Tuning an antibody against a bacterial acyl carrier protein

The starting design is an antibody Fv whose loops sit across a largely helical face of its target, a bacterial acyl carrier protein.

Target: MDNKDKVLDILKKYTAVCKEDITEKSEIYGDLAISSIKFYLMILDIESSFNIKFENVLIGSPEFNTVGSLIQHIIKVRCDKNE

Starting design: VH: EVQLQQPGPVLVKPGASVRMSCKASGYTSDLYFFNWVKQSHGKSLEWIGIIGPDPDFIKYNQKFKGKATLTVDTSSSTAYMELNSLTSEDSAVYYCTRTDVPHEDDELKEYWGQGTSVTVSS VL: DVVLTQTPLSLPVNIGDQASISCKSTKSLYGSIIKDLLDWYLQKPGQSPQLLIYLASKRASGVPDRFSGSGSGTDFTLKISRVEAEDLGVYYCFQRGGDYTFGSGTKLEIK

Predicted complex (target, then binder):
């Protein structure tokens, strides 16, 4: 399963939007309605699923604005991981 | 409304393991998470870990990694925690909690079990 | 590691008084994960903790409006406008900004 499919499988748990309607341009808060509690739980799910830790998560940061930016940030953090 | 049922007090010997349950009953949501919390006598609360219904969603407090093992049986709505290699420092009340987060709103629902008292004595 | 320090550790009150409890984080939650994921719990004697406030300021279902939460970043406050006997116990703040952490606790007790 590639990184995009794995991220989409996680995201569908936290939004009422159907998986097939989620695109990389979808806004996590605005389009997917992933609010602060759901956003927090989604971050933990991603950290567990990808075995990574986000260091500086801030609501409103560009890394977490859209599905596309989230995928790119996961890839970056995974590539920076020393293991 | 969800109720969490935990077993009554247990007495165990040092070096043993104990496995305790937390059975959820009542009306539930699809997005939910179990947490476990330790409270030693006269001390603050310590978070042990969180587990979702998805087998990939599990996270431990580093202090409890290797000490606690969390599992969930979704068919019975029951969370489990196993504590291994018990010492007197593991004597405490252990609470399970469940957080339900509905898709349609931000209202958080949180339920607590009554706690299981674990006493480790020689 | 994020540490939550509550002040005071003990808060003696008379019934009907206002009460104010502070929770301070050793690290700004603003830049770590999700600001305002700070909860307040009450543990009455002999009972499980119960959630009072989540998202720093939202009252949980069934919590009276005499309880209010405020703050952001590193500084958070729980206020009780008129203390009642059923409000006595130990109050804990709790944050989800890294590893989940409970505060040190504040015992609300009768003078």

Numbering is sequential along each chain, with no antibody scheme, and residues without a heavy-chain or light-chain label belong to the target. Heavy-chain Phe33 lies against Tyr14 and Leu41, heavy-chain Phe57 meets Leu44 and Asp45, and CDR-H3 covers Ile37 and Lys38. The light chain gathers around Tyr40. All structures and outcomes here come from computer predictions of the interface, and none is measured.

Problem: Assess whether heavy-chain H103L + light-chain G31L damages predicted binding.

Solution: It doesn't; predicted binding is stable, and the starting design remains the current lead. In CDR-H3, leucine gives up histidine's contact with Lys13 but keeps Tyr14, Thr15 and a backbone hydrogen bond to Lys38. Light-chain Leu31 in CDR-L1, like the glycine before it, only grazes the target.

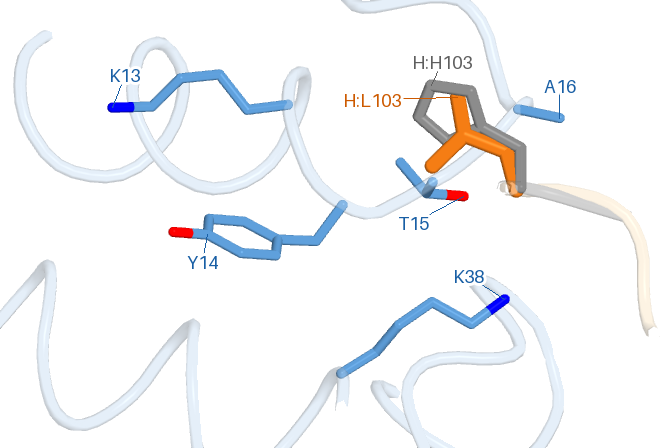
Heavy-chain H103L near Lys13, Tyr14 and Lys38, with the old side chain gray, the new one orange and target residues blue. The close-ups each come from a single predicted structure, whose polar contacts are dashed; a bond that most other predictions lack is treated as absent in the text.

Problem: Is light-chain I34P + Y54H predicted to bind better than, worse than or the same as the current lead?

Solution: Far worse. The design has no reliable modelled pose. The original isoleucine touches Ser36, Phe39 and Tyr40, and the framework tyrosine touches Ile37. Proline may distort CDR-L1, though the two effects cannot be separated.

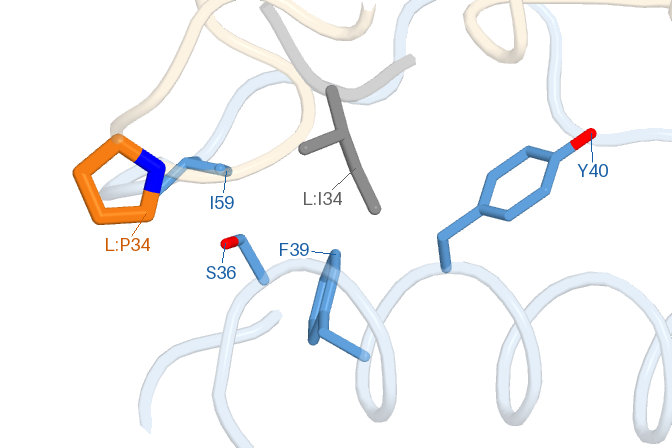
Light-chain I34P, laid onto the earlier pose, near Ser36, Phe39 and Tyr40.

Problem: True or false: heavy-chain H103L + L108Y changes predicted binding very little.

Solution: False; predicted binding improves, making this the current lead. Heavy-chain Leu103 keeps Tyr14, while heavy-chain Tyr108 takes over leucine's contact with Ile37. Nearby, heavy-chain Asp105 gains a backbone hydrogen bond to Lys38. Since H103L brings no gain in its earlier pairing, the broader aromatic surface against Ile37 is the likelier contributor.

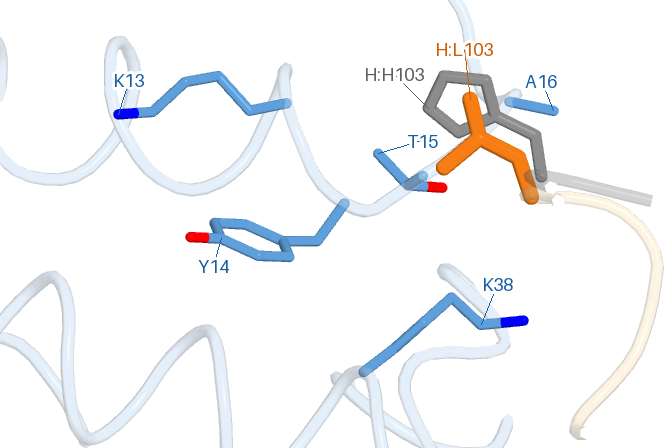
Heavy-chain H103L beside Tyr14, Thr15 and Lys38.

Problem: Assess whether heavy-chain K59Y + light-chain L29D harms modelled binding.

Solution: It does; modelled binding suffers badly, and no dependable pose emerges. Tyrosine cannot replace the salt bridge that this CDR-H2 lysine makes with Glu47 in the current lead. Light-chain Leu29 has no steady target contact, but a charge there might unsettle its loop.

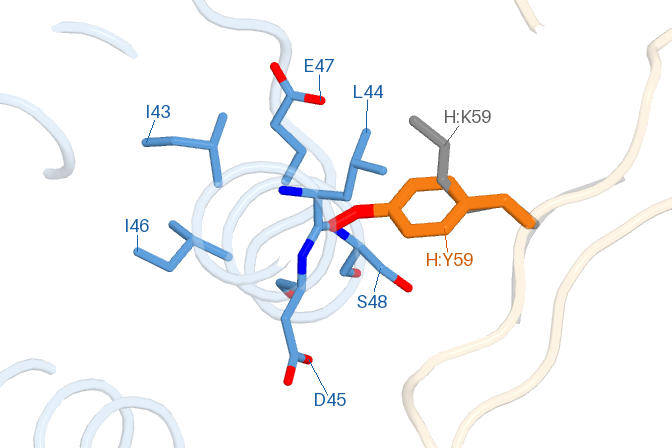
Heavy-chain K59Y near Leu44, Glu47 and Ser48.

Problem: Is heavy-chain L103S + light-chain L37E better, worse or the same for predicted binding?

Solution: Far worse. Serine keeps the backbone bond to Lys38 but loses Tyr14. In CDR-L1, glutamate trades packing against Ile37 and Tyr40 for hydrogen bonds to Ser36 and the Ile37 backbone. These polar bonds probably cannot repay the lost hydrophobic contact.

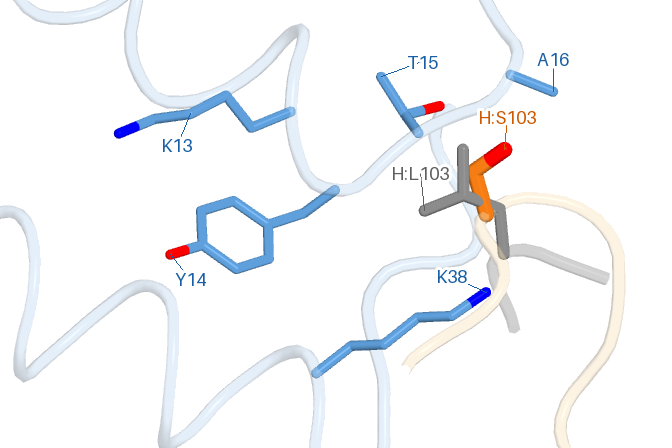
Heavy-chain L103S near Tyr14 and Lys38.

Problem: True or false: heavy-chain E104L + light-chain R96M hardly alters computed binding.

Solution: True, so neither is kept. In CDR-L3, methionine reaches Ile37 and Tyr40, where arginine has no steady contact. Heavy-chain position 104 stays peripheral, and heavy-chain Leu103 loses its bond to Lys38, perhaps cancelling any gain.

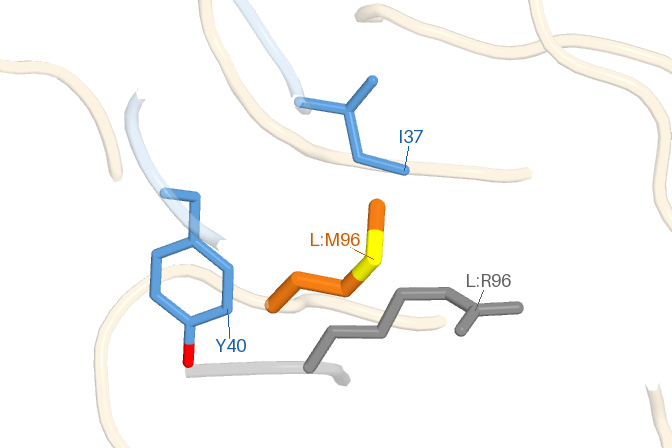
Light-chain R96M beside Ile37 and Tyr40.

Problem: Assess whether heavy-chain D56I + Y108R weakens predicted binding.

Solution: It does; predicted binding falls sharply, and the antibody cannot be placed with confidence. The CDR-H2 aspartate bonds to Ser48 through its backbone, an arrangement isoleucine might disturb. Arginine replaces the ring against Ile37 with a charge, probably a poor match for that nonpolar side chain.

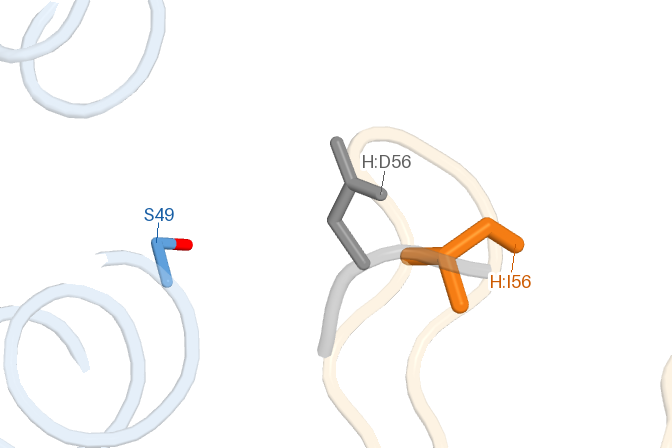
Heavy-chain D56I, laid onto the earlier pose, near Ser49.

Problem: Does heavy-chain F57R + light-chain Y100F leave modelled binding better, worse or the same?

Solution: Worse. Arginine exchanges phenylalanine's packing against Leu44 and Asp45 for a salt bridge to Asp45 and a hydrogen bond to Tyr14, but sits near positively charged Lys13. Its CDR-H2 neighbours lose bonds to Glu47 and Ser48. These costs seem to outweigh the contact that light-chain Phe100 gains with Tyr40.

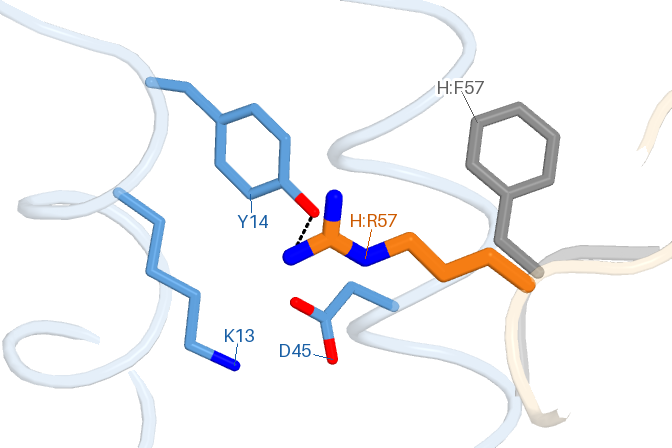
Heavy-chain F57R near Lys13, Tyr14 and Asp45, with the old binder laid onto the new pose.

Problem: True or false: heavy-chain V101I + P102S + light-chain Y100M changes predicted binding very little.

Solution: False; predicted binding improves, and this becomes the current lead. Isoleucine adds Ile37 to valine's contact with Lys38, while serine preserves proline's backbone bond to Lys38. Methionine settles against Tyr40, whereas the tyrosine it replaces only brushes Leu41 and Leu44. Fuller nonpolar packing is a plausible cause, though no single mutation can claim it.

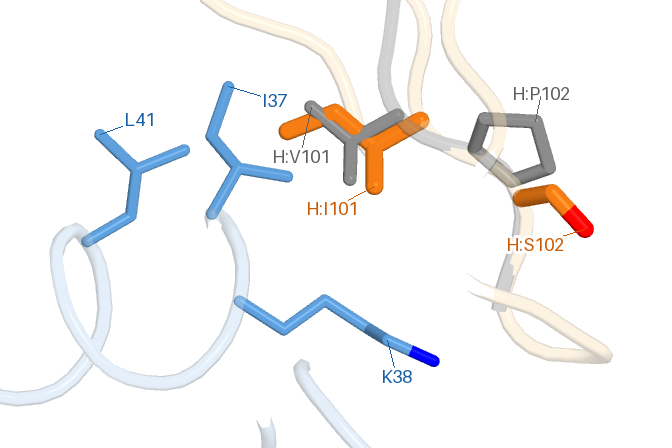
Heavy-chain V101I + P102S beside Ile37, Lys38 and Leu41.

Problem: Assess whether light-chain K35S + D99V damages computed binding.

Solution: It doesn't; computed binding improves, and both mutations join the current lead. Neither position holds a steady target contact before or after. Elsewhere, light-chain Tyr30 gains Val57, and the backbone of light-chain Gly97 bonds to Tyr40, suggesting an indirect effect on loop shape.

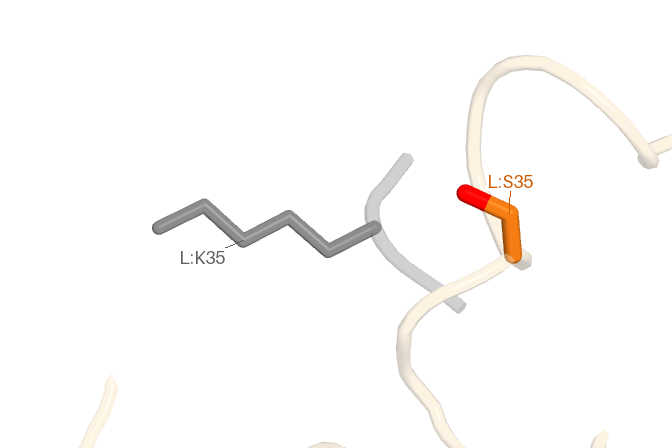
Light-chain K35S, with the old binder laid onto the new pose and no target residue close enough to draw.

Problem: Is heavy-chain F57Y + I58L expected to bind better than, worse than or the same as the current lead?

Solution: Far worse. The ring keeps Asp45 but shifts from Leu44 to Leu41, and leucine loses isoleucine's backbone bond to Ser48. The Glu47 salt bridge also goes, as does heavy-chain Phe33's contact with Tyr14. Even conservative changes appear able to unseat CDR-H2.

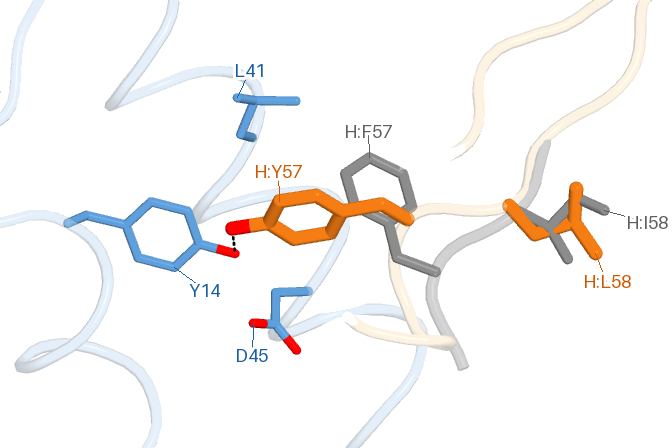
Heavy-chain F57Y + I58L near Tyr14, Leu41 and Asp45, with the old binder laid onto the new pose.

Problem: True or false: heavy-chain F57D + S102P + light-chain L37V has little effect on predicted binding.

Solution: False; predicted binding deteriorates greatly, leaving no trustworthy pose. Aspartate would replace the ring on Leu44 with a negative charge near Asp45, and valine may fall short of leucine's contacts with Ser36, Ile37 and Tyr40. Proline, which bonds to Lys38 in earlier designs just as serine does, is less suspect.

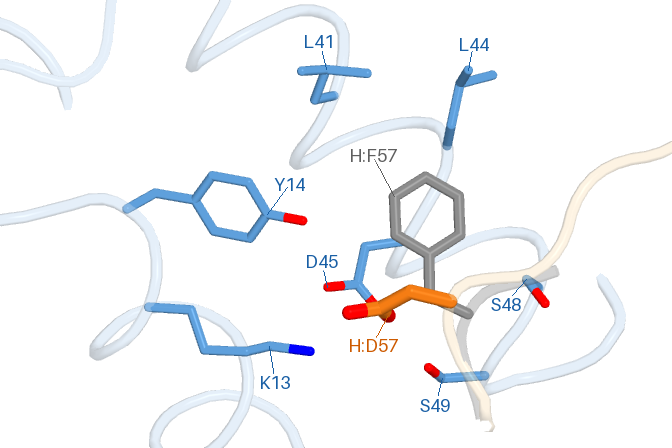
Heavy-chain F57D, laid onto the earlier pose, near Leu44 and Asp45.

Problem: Assess whether light-chain G31L + R96M hurts modelled binding.

Solution: It does; modelled binding suffers. Unlike glycine, leucine engages Ser36, Phe39 and Ile59, and methionine keeps the Ile37 and Tyr40 contacts that arginine now makes. However, light-chain Leu37 loses Ile37, and light-chain Gly97 cedes its Tyr40 bond to its neighbours. These mixed changes do not clearly explain the decline.

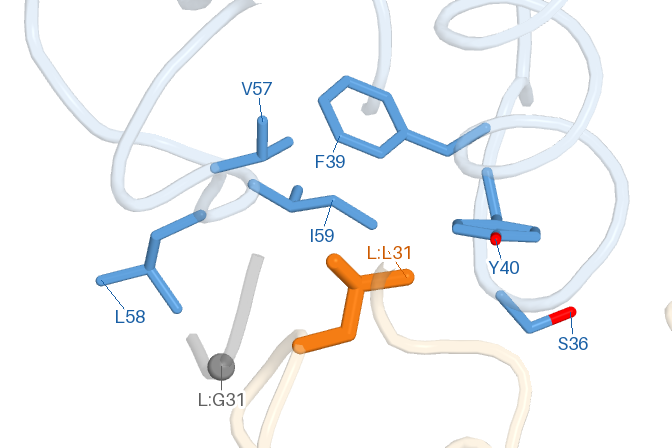
Light-chain G31L near Ser36, Phe39 and Ile59, with the old binder laid onto the new pose.

Problem: Is heavy-chain T99L + light-chain R96M better, worse or the same for predicted binding?

Solution: About the same, so the current lead stands. At the base of CDR-H3, leucine rests on Ile37, which threonine only skims, and methionine again covers Ile37 and Tyr40. Lost bonds to Tyr40, Glu47 and Ser48 elsewhere may offset the added packing.

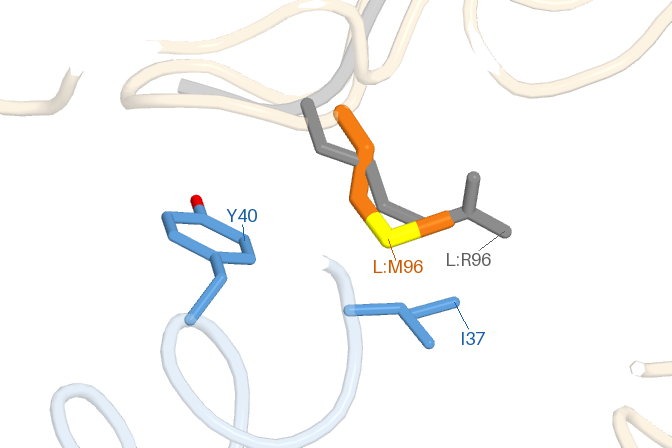
Light-chain R96M with Ile37 and Tyr40.

Problem: True or false: heavy-chain D105S + light-chain R96M changes computed binding very little.

Solution: True, and neither is carried forward. Serine keeps aspartate's bond to Lys38, which uses the binder's backbone and so presumably needs no acidic side chain. Methionine touches Ile37 and Tyr40 much as arginine does.

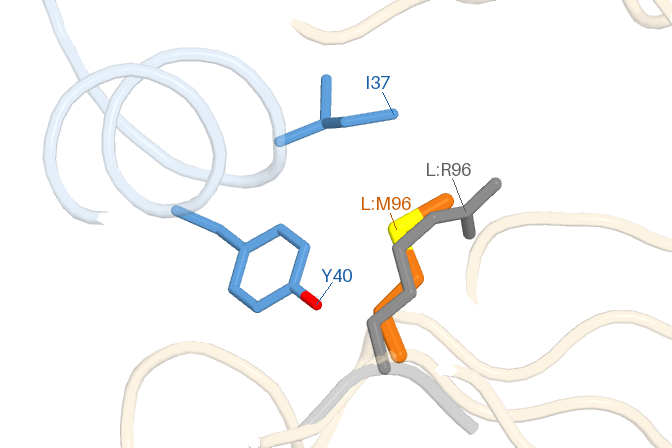
Light-chain R96M next to Ile37 and Tyr40.

Problem: Assess whether heavy-chain F57A + T99R + L103D damages predicted binding.

Solution: It does; predicted binding suffers severely, with no convincing pose. Alanine removes the ring against Leu44, arginine brings charge near Ile37, and aspartate replaces the leucine on Tyr14 and Thr15. Any of these could undermine hydrophobic packing.

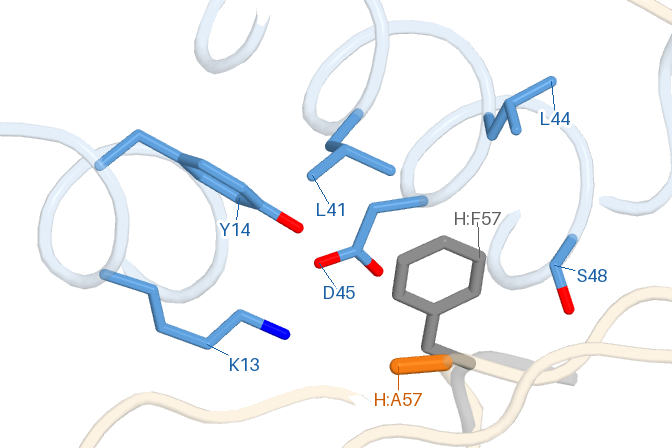
Heavy-chain F57A, laid onto the earlier pose, near Leu41, Leu44 and Asp45.

The best design overall carries heavy-chain V101I + P102S + H103L + L108Y and light-chain K35S + D99V + Y100M. It is predicted to bind far better than the start, with moderate confidence in its modelled interface.

Final design: VH: EVQLQQPGPVLVKPGASVRMSCKASGYTSDLYFFNWVKQSHGKSLEWIGIIGPDPDFIKYNQKFKGKATLTVDTSSSTAYMELNSLTSEDSAVYYCTRTDISLEDDEYKEYWGQGTSVTVSS VL: DVVLTQTPLSLPVNIGDQASISCKSTKSLYGSIISDLLDWYLQKPGQSPQLLIYLASKRASGVPDRFSGSGSGTDFTLKISRVEAEDLGVYYCFQRGGVMTFGSGTKLEIK

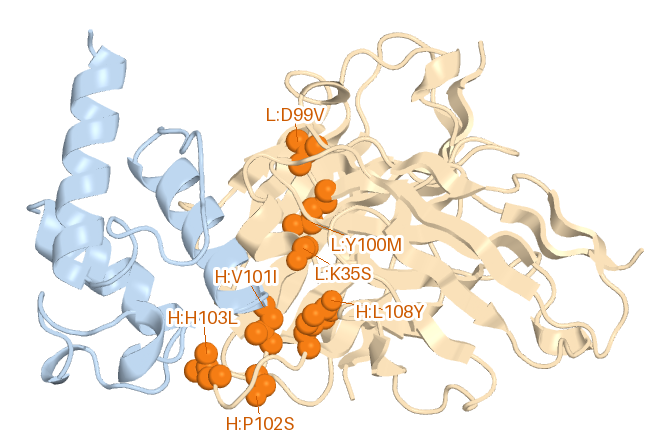
The final complex, with the target pale blue, the binder pale orange and side chains that differ from the start as orange spheres.

The predictions favor nonpolar cover over Ile37 and Tyr40, supplied by heavy-chain Ile101 and Tyr108 and light-chain Ile34, Leu37 and Met100. They also favor hydrophobic partners for Tyr14, such as heavy-chain Phe33 and Leu103. Lys38 takes hydrogen bonds from the CDR-H3 backbone, which allows some side-chain freedom at heavy-chain positions 102 and 105.

In CDR-H2, they favor keeping heavy-chain Phe57 against Leu44, the backbone bonds to Ser48, and heavy-chain Lys59 paired with Glu47. Every design replacing that phenylalanine fares worse, although each carries other mutations too. The predictions argue against placing new charges on the hydrophobic patches, against proline at light-chain position 34, and against assuming that added contacts make a better design.